Interviewer: A tryptophan sits on a helix near the end of our target, a COG1399 protein from Actinomycetota, clustered with ribosomal protein L32p.

The target sequence: MNHSIPLRRPGAEVGDTHEVRAEFSAGPFDLYGRHHEVTKVEAEVGVTRLSEGLHLDVRVVAKVLTACDRTLEPTELELDFGDSEFLSGPNDSEVCVQDWTLDLARYTERALPNEVPMQVFSPGTEPVHPDGDGDEVDPRWRSLDGLFASRS

The starting 93-residue minibinder: SRELEEYLEILDKAYDLFMEQYPINPKQAIRKFREVAKRINEELEKEGRGSEKLSELLEEIIENPPRARAIAKKIARAMRRALRRLLEEEERQ

Predicted complex (target, then binder):
């Protein structure tokens, strides 16, 4: 329920560190043609006071129930991710901080889809990789390479 | 500078293209994104803005393909912040 983590602590001096632990739930989501249920989220937030701001350490361990891509049987993933960032001001929308307050639930919900592997296999069901039709190089990669071809 | 703004545009386009292409051909998407990011990182290092974190992420993305989207997001964020800081420093001059 309460997933807002204040990052400032009255009386903290430069070099002081404090940690906050939280457990909460996150909403389900669909990705890669399968449904994901988030069964458990545990997070640890470390905050270090610095002279010009704060150093934020976030670590999240999430358990996600989904289906094996080969067999469709239930498969549980354990995802362990986080960020280590310096904050020079009270707001940083990319890490879900507003007014020196971290929205840990929003952080987790925005991060989880990028942490879930594209293919999920239960133990012993890993595929033989067939050659795919996606061998062609998208020409936009070459266009980007051309942007680096400036004078010397 | 104009050159720094171009690197930000290149980075954003490479990130979007990577996210689009990764489900189709993950190995190629990873390689191509890393090539672009590595070239931008070389420019950051020339400006004294290299970081151990970025160097580690650039190796991690090829070492851990299943997490490549999360790693690419971290690379893009770190590079964007570094490039924006350089641009802000130039504009104050």
């Amino acid at each position: 329920m309460n997933h807002s983590i204040p990052l400032r602590r009255p009386g903290a001096e430069v070099g002081d560190t404090h940690e906050v632990r939280a457990e909460f739930s996150a909403g389900p989501f669909d990705l890669y043609g399968r449904h994901h249920e988030v069964t458990k989220v545990e997070a640890e937030v470390g905050v270090t006071r610095l002279s010009e701001g704060l150093h934020l350490d976030v670590r999240v361990v999430a358990k996600v129930l989904t289906a094996c891509d080969r067999t469709l049987e239930p498969t549980e993933l354990e995802l362990d991710f986080g960020d280590s960032e310096f904050l020079s001001g009270p707001n940083d929308s990319e890490v879900c901080v507003q007014d020196w307050t971290l929205d840990l639930a929003r952080y987790t919900e925005r991060a989880l889809p990028n942490e879930v592997p594209m293919q999920v296999f239960s133990p012993g069901t890993e595929p033989v990789h067939p050659d795919g039709d996606g061998d062609e190089v998208d020409p936009r990669w070459r266009s980007l390479d051309g942007l680096f071809a400036s004078r010397s | 500078s104009r050159e720094l703004e171009e690197y930000l545009e290149i980075l954003d386009k490479a990130y979007d293209l990577f996210m689009e292409q990764y489900p189709i051909n993950p190995k190629q998407a990873i390689r191509k994104f890393r090539e672009v990011a590595k070239r931008i990182n070389e420019e950051l290092e020339k400006e004294g803005r290299g970081s151990e974190k970025l160097s580690e992420l650039l190796e991690e993305i090829i070492e851990n393909p299943p997490r490549a989207r999360a790693i690419a997001k971290k690379i893009a964020r770190a590079m964007r912040r570094a490039l924006r800081r350089l641009l802000e420093e130039e504009e104050r001059q």

What surrounds that tryptophan?

Designer: It is the target's Trp141, in a hydrophobic patch with Leu144, Leu147 and Phe148. The site also includes a stretch around Asn114 and an acidic region around Glu85. All structures and binding outcomes here are computed, not measured.

Interviewer: Each round edits the best binder so far, the parent. Does K32H raise, lower or preserve binding?

Designer: It is predicted to preserve it, so the parent stays. Histidine, like the lysine in the binder's second helix, rests against the target's Val137 and Trp141.

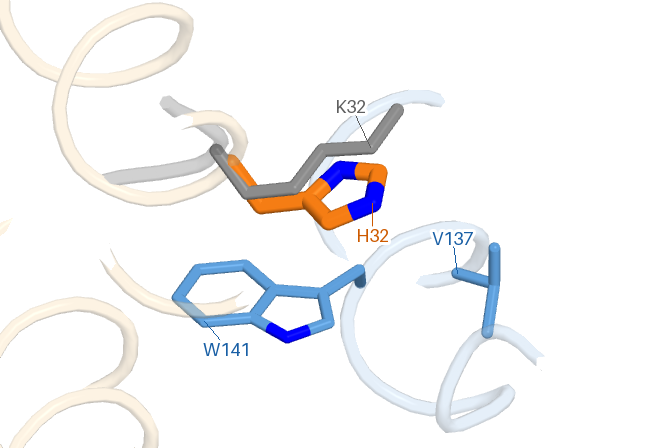
K32H beside the target's Val137 and Trp141, with the old side chain gray, the new one orange and target residues blue. These views use one predicted model apiece and draw its polar contacts as dashes; the description keeps to bonds found in a majority of the models.

Interviewer: Does K53W/R84Q strengthen the binder's hold?

Designer: No, predicted binding weakens, with no reliable pose. In the parent, Lys53 in helix three pairs with the target's Glu85 and hydrogen-bonds to its Ser84 backbone, while Arg84 in helix four pairs with the target's Glu94. Both swaps remove positive charge facing acids, so either could be responsible.

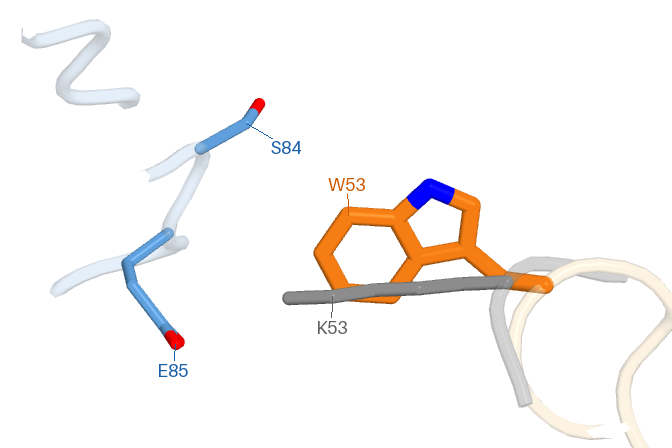
K53W near the target's Ser84 and Glu85.

Interviewer: Is K74L tighter or looser than the parent?

Designer: Looser, by prediction, and its placement is uncertain. The binder's Lys74, in helix four, donates a hydrogen bond to the target's Gly82 backbone. Leucine's side chain cannot, which may explain the drop.

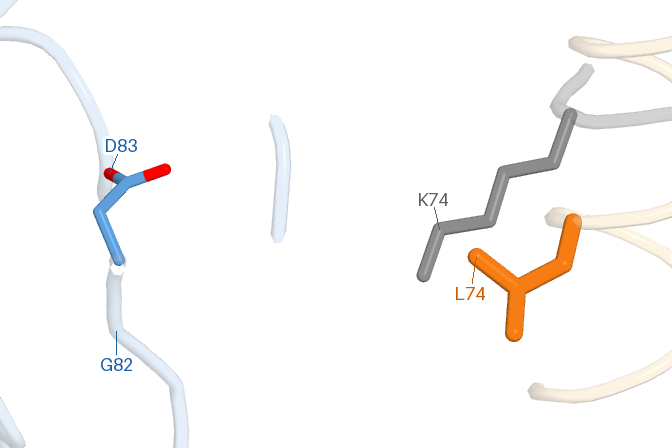
K74L near the target's Gly82 and Asp83.

Interviewer: Can I order Q28M without losing binding?

Designer: Yes, predicted binding holds steady, though the parent stays. Gln28, in the binder's second helix, bonds to the target's Asp135 backbone and lies against Val137. Methionine only grazes that area, but the binder's Ala14 and Gln21 gain contact with the target's Trp141, perhaps compensating.

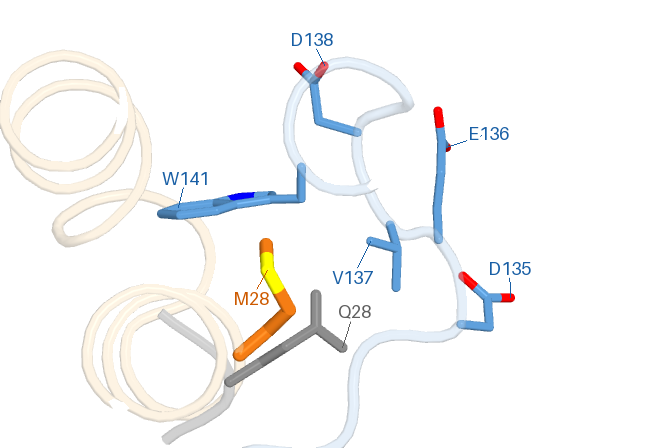
Q28M with the target's Asp135, Glu136, Val137, Asp138 and Trp141.

Interviewer: Is F33L/R77K worth pursuing?

Designer: No, it is predicted to bind worse and has no dependable pose. The binder's Phe33 only brushes the target's Trp141, while its Arg77 forms salt bridges with the target's Glu85 and Asp92. Lysine keeps the charge but may bridge those acids less well. Alternatively, shrinking Phe33 may disturb the binder's own packing.

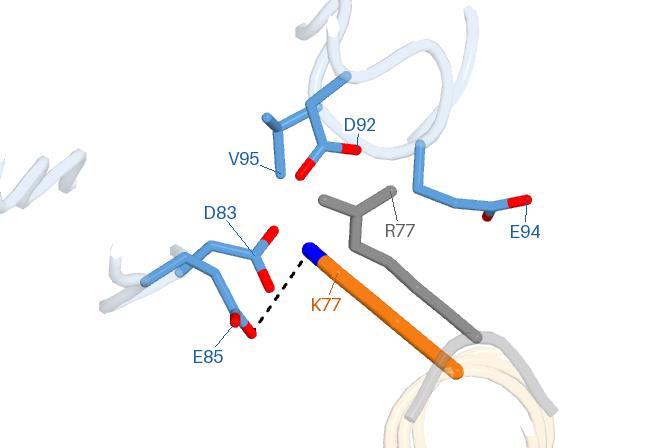
R77K among the target's Asp83, Glu85, Asp92, Glu94 and Val95.

Interviewer: What would you expect from K32I/K74T?

Designer: Expect much weaker binding, with no trustworthy pose. Threonine is probably too short for Lys74's bond to the target's Gly82, and branched isoleucine may fit poorly against its Val137 and Trp141. The effects can't be separated.

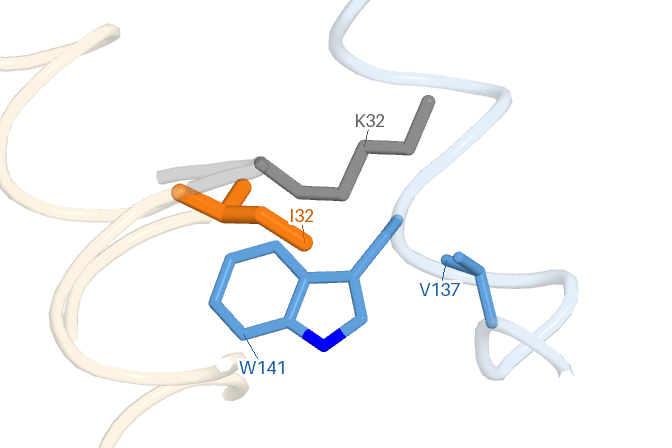
K32I beside the target's Val137 and Trp141.

Interviewer: Which way does I10T move binding?

Designer: Neither way in the prediction, so it isn't kept. Ile10, in the binder's first helix, touches the target's Leu147 and Phe148, whereas threonine touches Leu144 and Phe148. A smaller, more polar residue seems tolerable here.

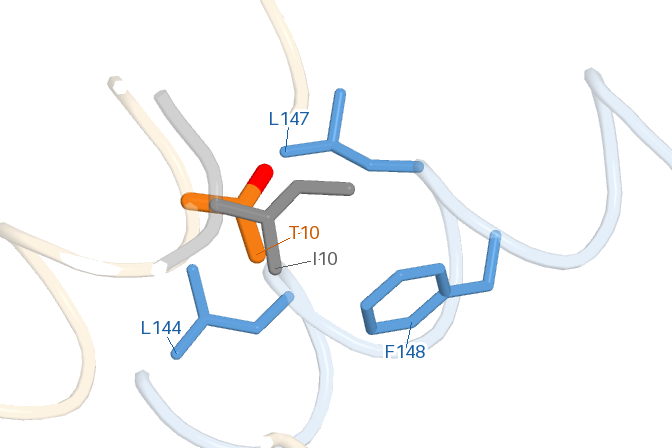
I10T with the target's Leu144, Leu147 and Phe148.

Interviewer: Does A14T/R69G improve the grip?

Designer: No, the computed grip weakens and the pose is unresolved. The binder's Ala14 barely reaches the target's Trp141 and Leu144. Its Arg69, in helix four, hydrogen-bonds to the target's Tyr32 and Asn114 and to the backbone of Pro113 and Val116. Glycine removes that side chain and favors helices less, though A14T may also contribute.

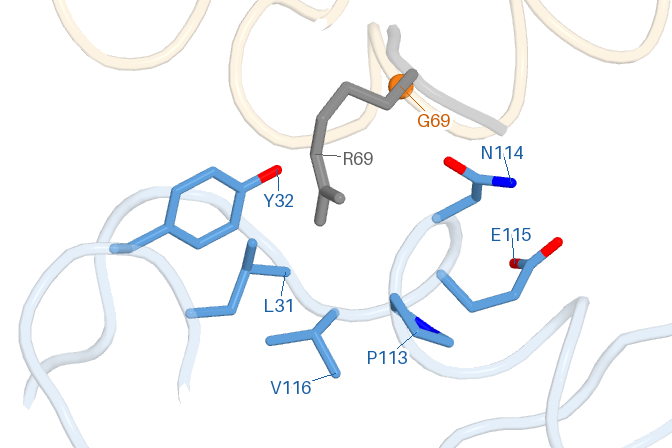
R69G with the target's Tyr32, Pro113, Asn114 and Val116.

Interviewer: Is K53M/R85K a tighter or a looser binder?

Designer: It is modelled as looser, without a settled pose. Methionine resembles the binder's Lys53 in shape but cannot form its salt bridge to the target's Glu85. The binder's Arg85 has no steady target contact, which points toward Lys53 without proving it.

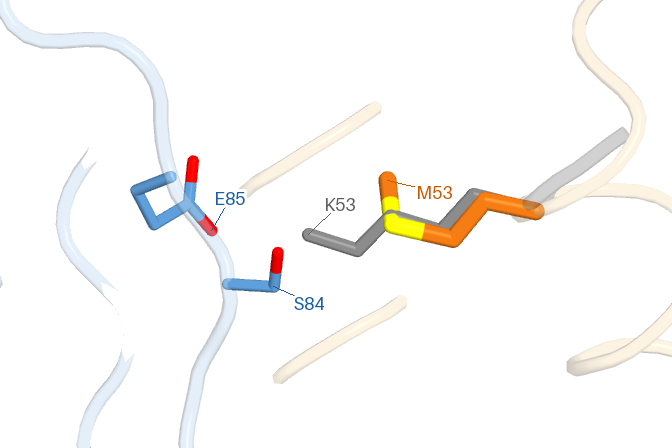
K53M laid onto the parent's pose, near the target's Ser84 and Glu85.

Interviewer: Could I safely order R69Y?

Designer: No, predicted binding drops, and no convincing pose emerges. This swap isolates the binder's Arg69. Tyrosine offers bulk and a hydroxyl, but probably cannot reproduce arginine's fan of hydrogen bonds around the target's Asn114.

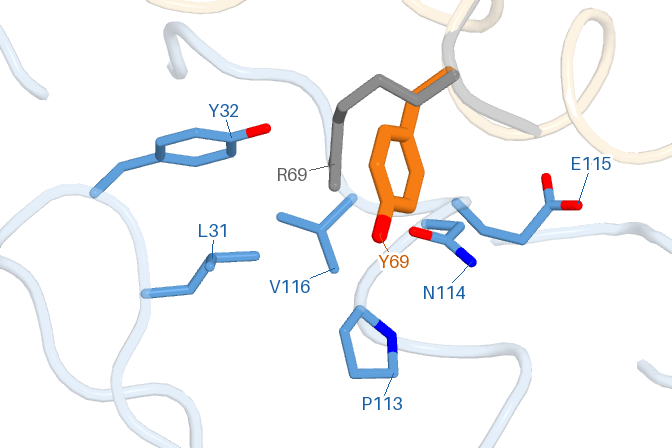
R69Y laid onto the parent's pose, with the target's Tyr32, Pro113, Asn114 and Val116.

Interviewer: Does Q21H/V36L merit pursuing?

Designer: Yes, it is predicted to bind better and becomes the parent. In helix one, His21 still lies against the target's Asp138 but trades glutamine's hydrogen bond there for one to Trp141. In helix two, Leu36 keeps valine's contacts with the target's Trp141 and Phe148 and adds Leu144. The binder's Phe18 and Phe33 now also press on the tryptophan. Enclosing it more fully plausibly helps, but neither swap can take sole credit.

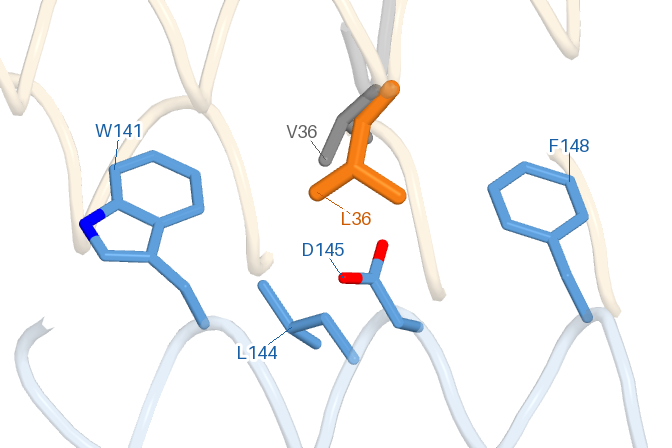
V36L with the target's Trp141, Leu144, Asp145 and Phe148.

Interviewer: What should I expect from K73A?

Designer: Expect much stronger binding, making this the new parent. Lys73, in the binder's fourth helix, sits near the target's Arg110, another positive charge. Alanine only skims the target's Asn114, so the gain probably comes from relieving repulsion. The fit also shifts: the binder's Pro26 and Pro66 settle against the target's Val120, and Pro66 forms a backbone hydrogen bond with its Met118.

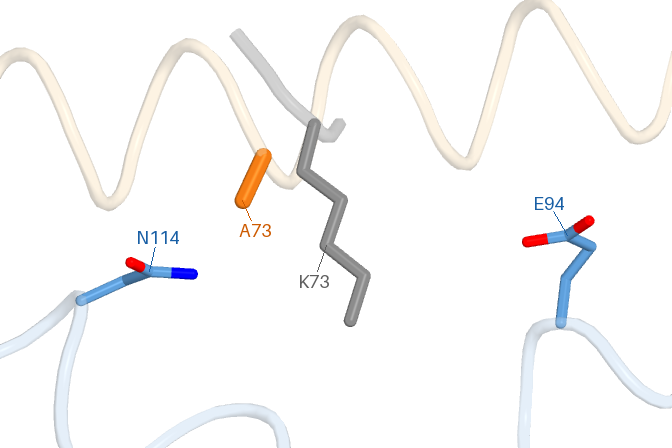
K73A with the target's Glu94 and Asn114.

Interviewer: Does L17I/K32H raise, lower or preserve binding?

Designer: It preserves predicted binding, leaving the parent in place. In helix one, Ile17 keeps leucine's contacts with the target's Arg140 and Trp141 and adds Leu144. The binder's His32 keeps its packing but lacks the salt bridge that Lys32 now makes with the target's Asp145.

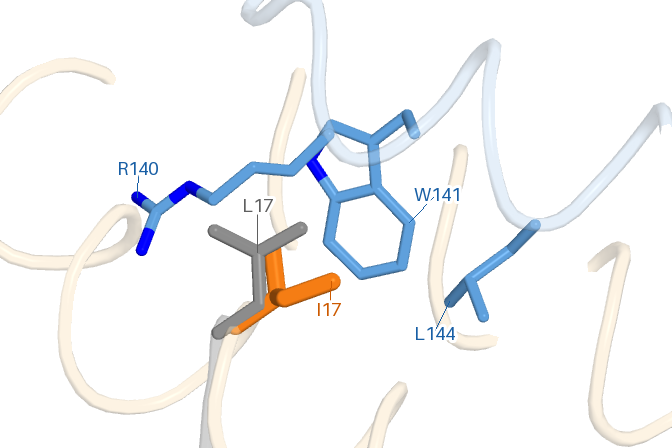
L17I with the target's Arg140, Trp141 and Leu144.

Interviewer: Does K32H alone strengthen this parent?

Designer: No, predicted binding stays roughly level, and the parent stands. Histidine again covers the target's Val137 and Trp141 without the bridge to Asp145, suggesting that bridge is dispensable.

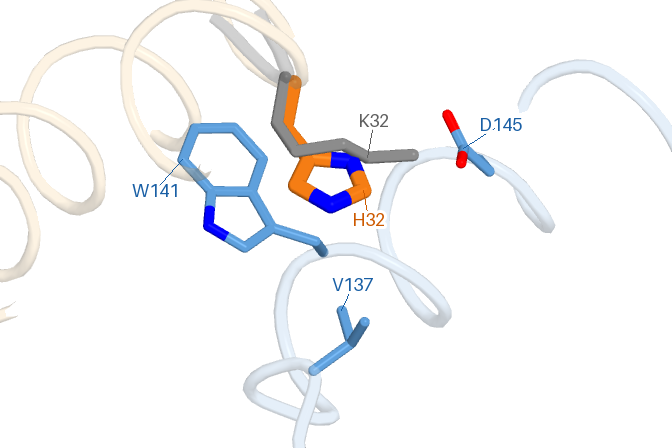
K32H with the target's Val137, Trp141 and Asp145.

Interviewer: Is N25K tighter or looser?

Designer: Looser, as modelled. Asn25, in the loop between the binder's first two helices, has no steady contact in this parent. Lysine reaches the target's Asp131, but the binder's Pro26 and Pro66 lose the target's Val120, which may cost more than the new contact brings.

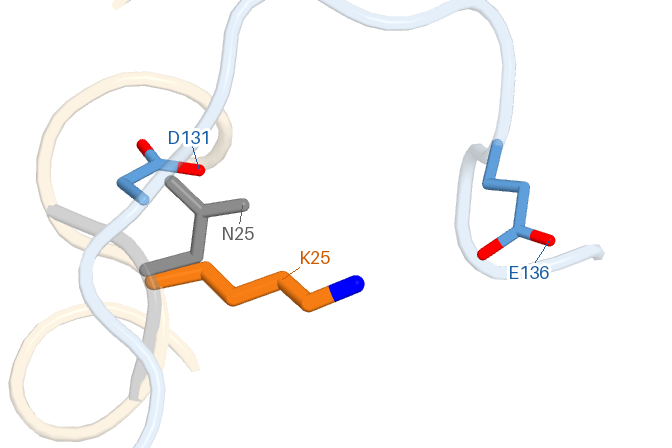
N25K near the target's Asp131 and Glu136.

Interviewer: Can I order L17I/N25K without worry?

Designer: No, binding is predicted to fall. The binder's Ile17 again adds the target's Leu144, while Lys25 merely grazes its Asp131 and Glu136. The same prolines lose the target's Val120, echoing N25K alone, so that swap is the likelier cause.

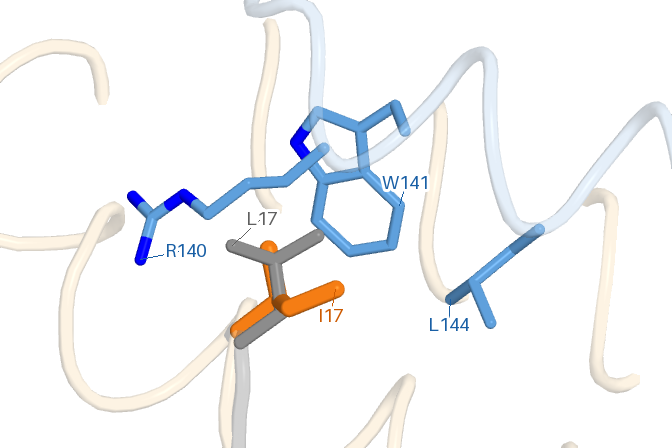
L17I, from L17I/N25K, with the target's Arg140, Trp141 and Leu144.

Interviewer: Which design is best overall?

Designer: The one carrying Q21H/V36L/K73A, which has a confidently modelled interface and is predicted to bind far better than the start.

Its sequence: SRELEEYLEILDKAYDLFMEHYPINPKQAIRKFRELAKRINEELEKEGRGSEKLSELLEEIIENPPRARAIAAKIARAMRRALRRLLEEEERQ

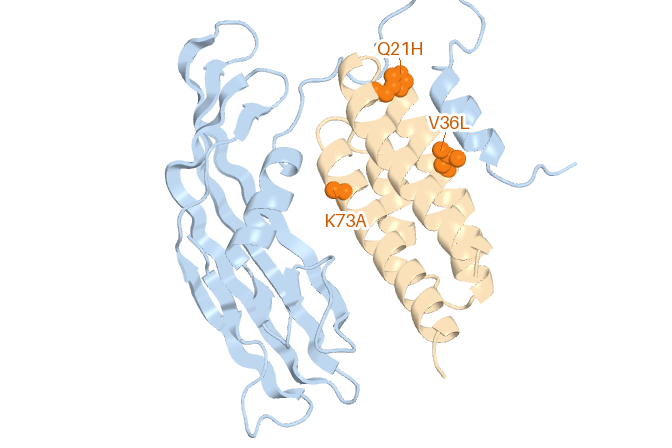
The final complex, with the target pale blue, the binder pale orange and side chains changed from the start as orange spheres.

Interviewer: So what does this target want from a binder?

Designer: The predictions favor hydrophobic cover over the target's Trp141, Leu144 and Phe148, supplied by binder residues such as Leu17, Phe18, Phe33 and Leu36, with His21 hydrogen-bonding to the tryptophan. They favor the binder's Arg69 for bonding around the target's Asn114, and its Lys74 for reaching the Gly82 backbone. Keeping the binder's Lys53, Arg77 and Arg84 opposite the acidic region also looks prudent, though those change only in paired swaps.

Positive charge isn't welcome everywhere. The predictions favor small, neutral alanine at binder position 73, near the target's Arg110. Binder positions 10, 17, 28 and 32 allow some variation. Avoid lysine at 25, and preserve the packing of the binder's Pro26 and Pro66 against the target's Val120.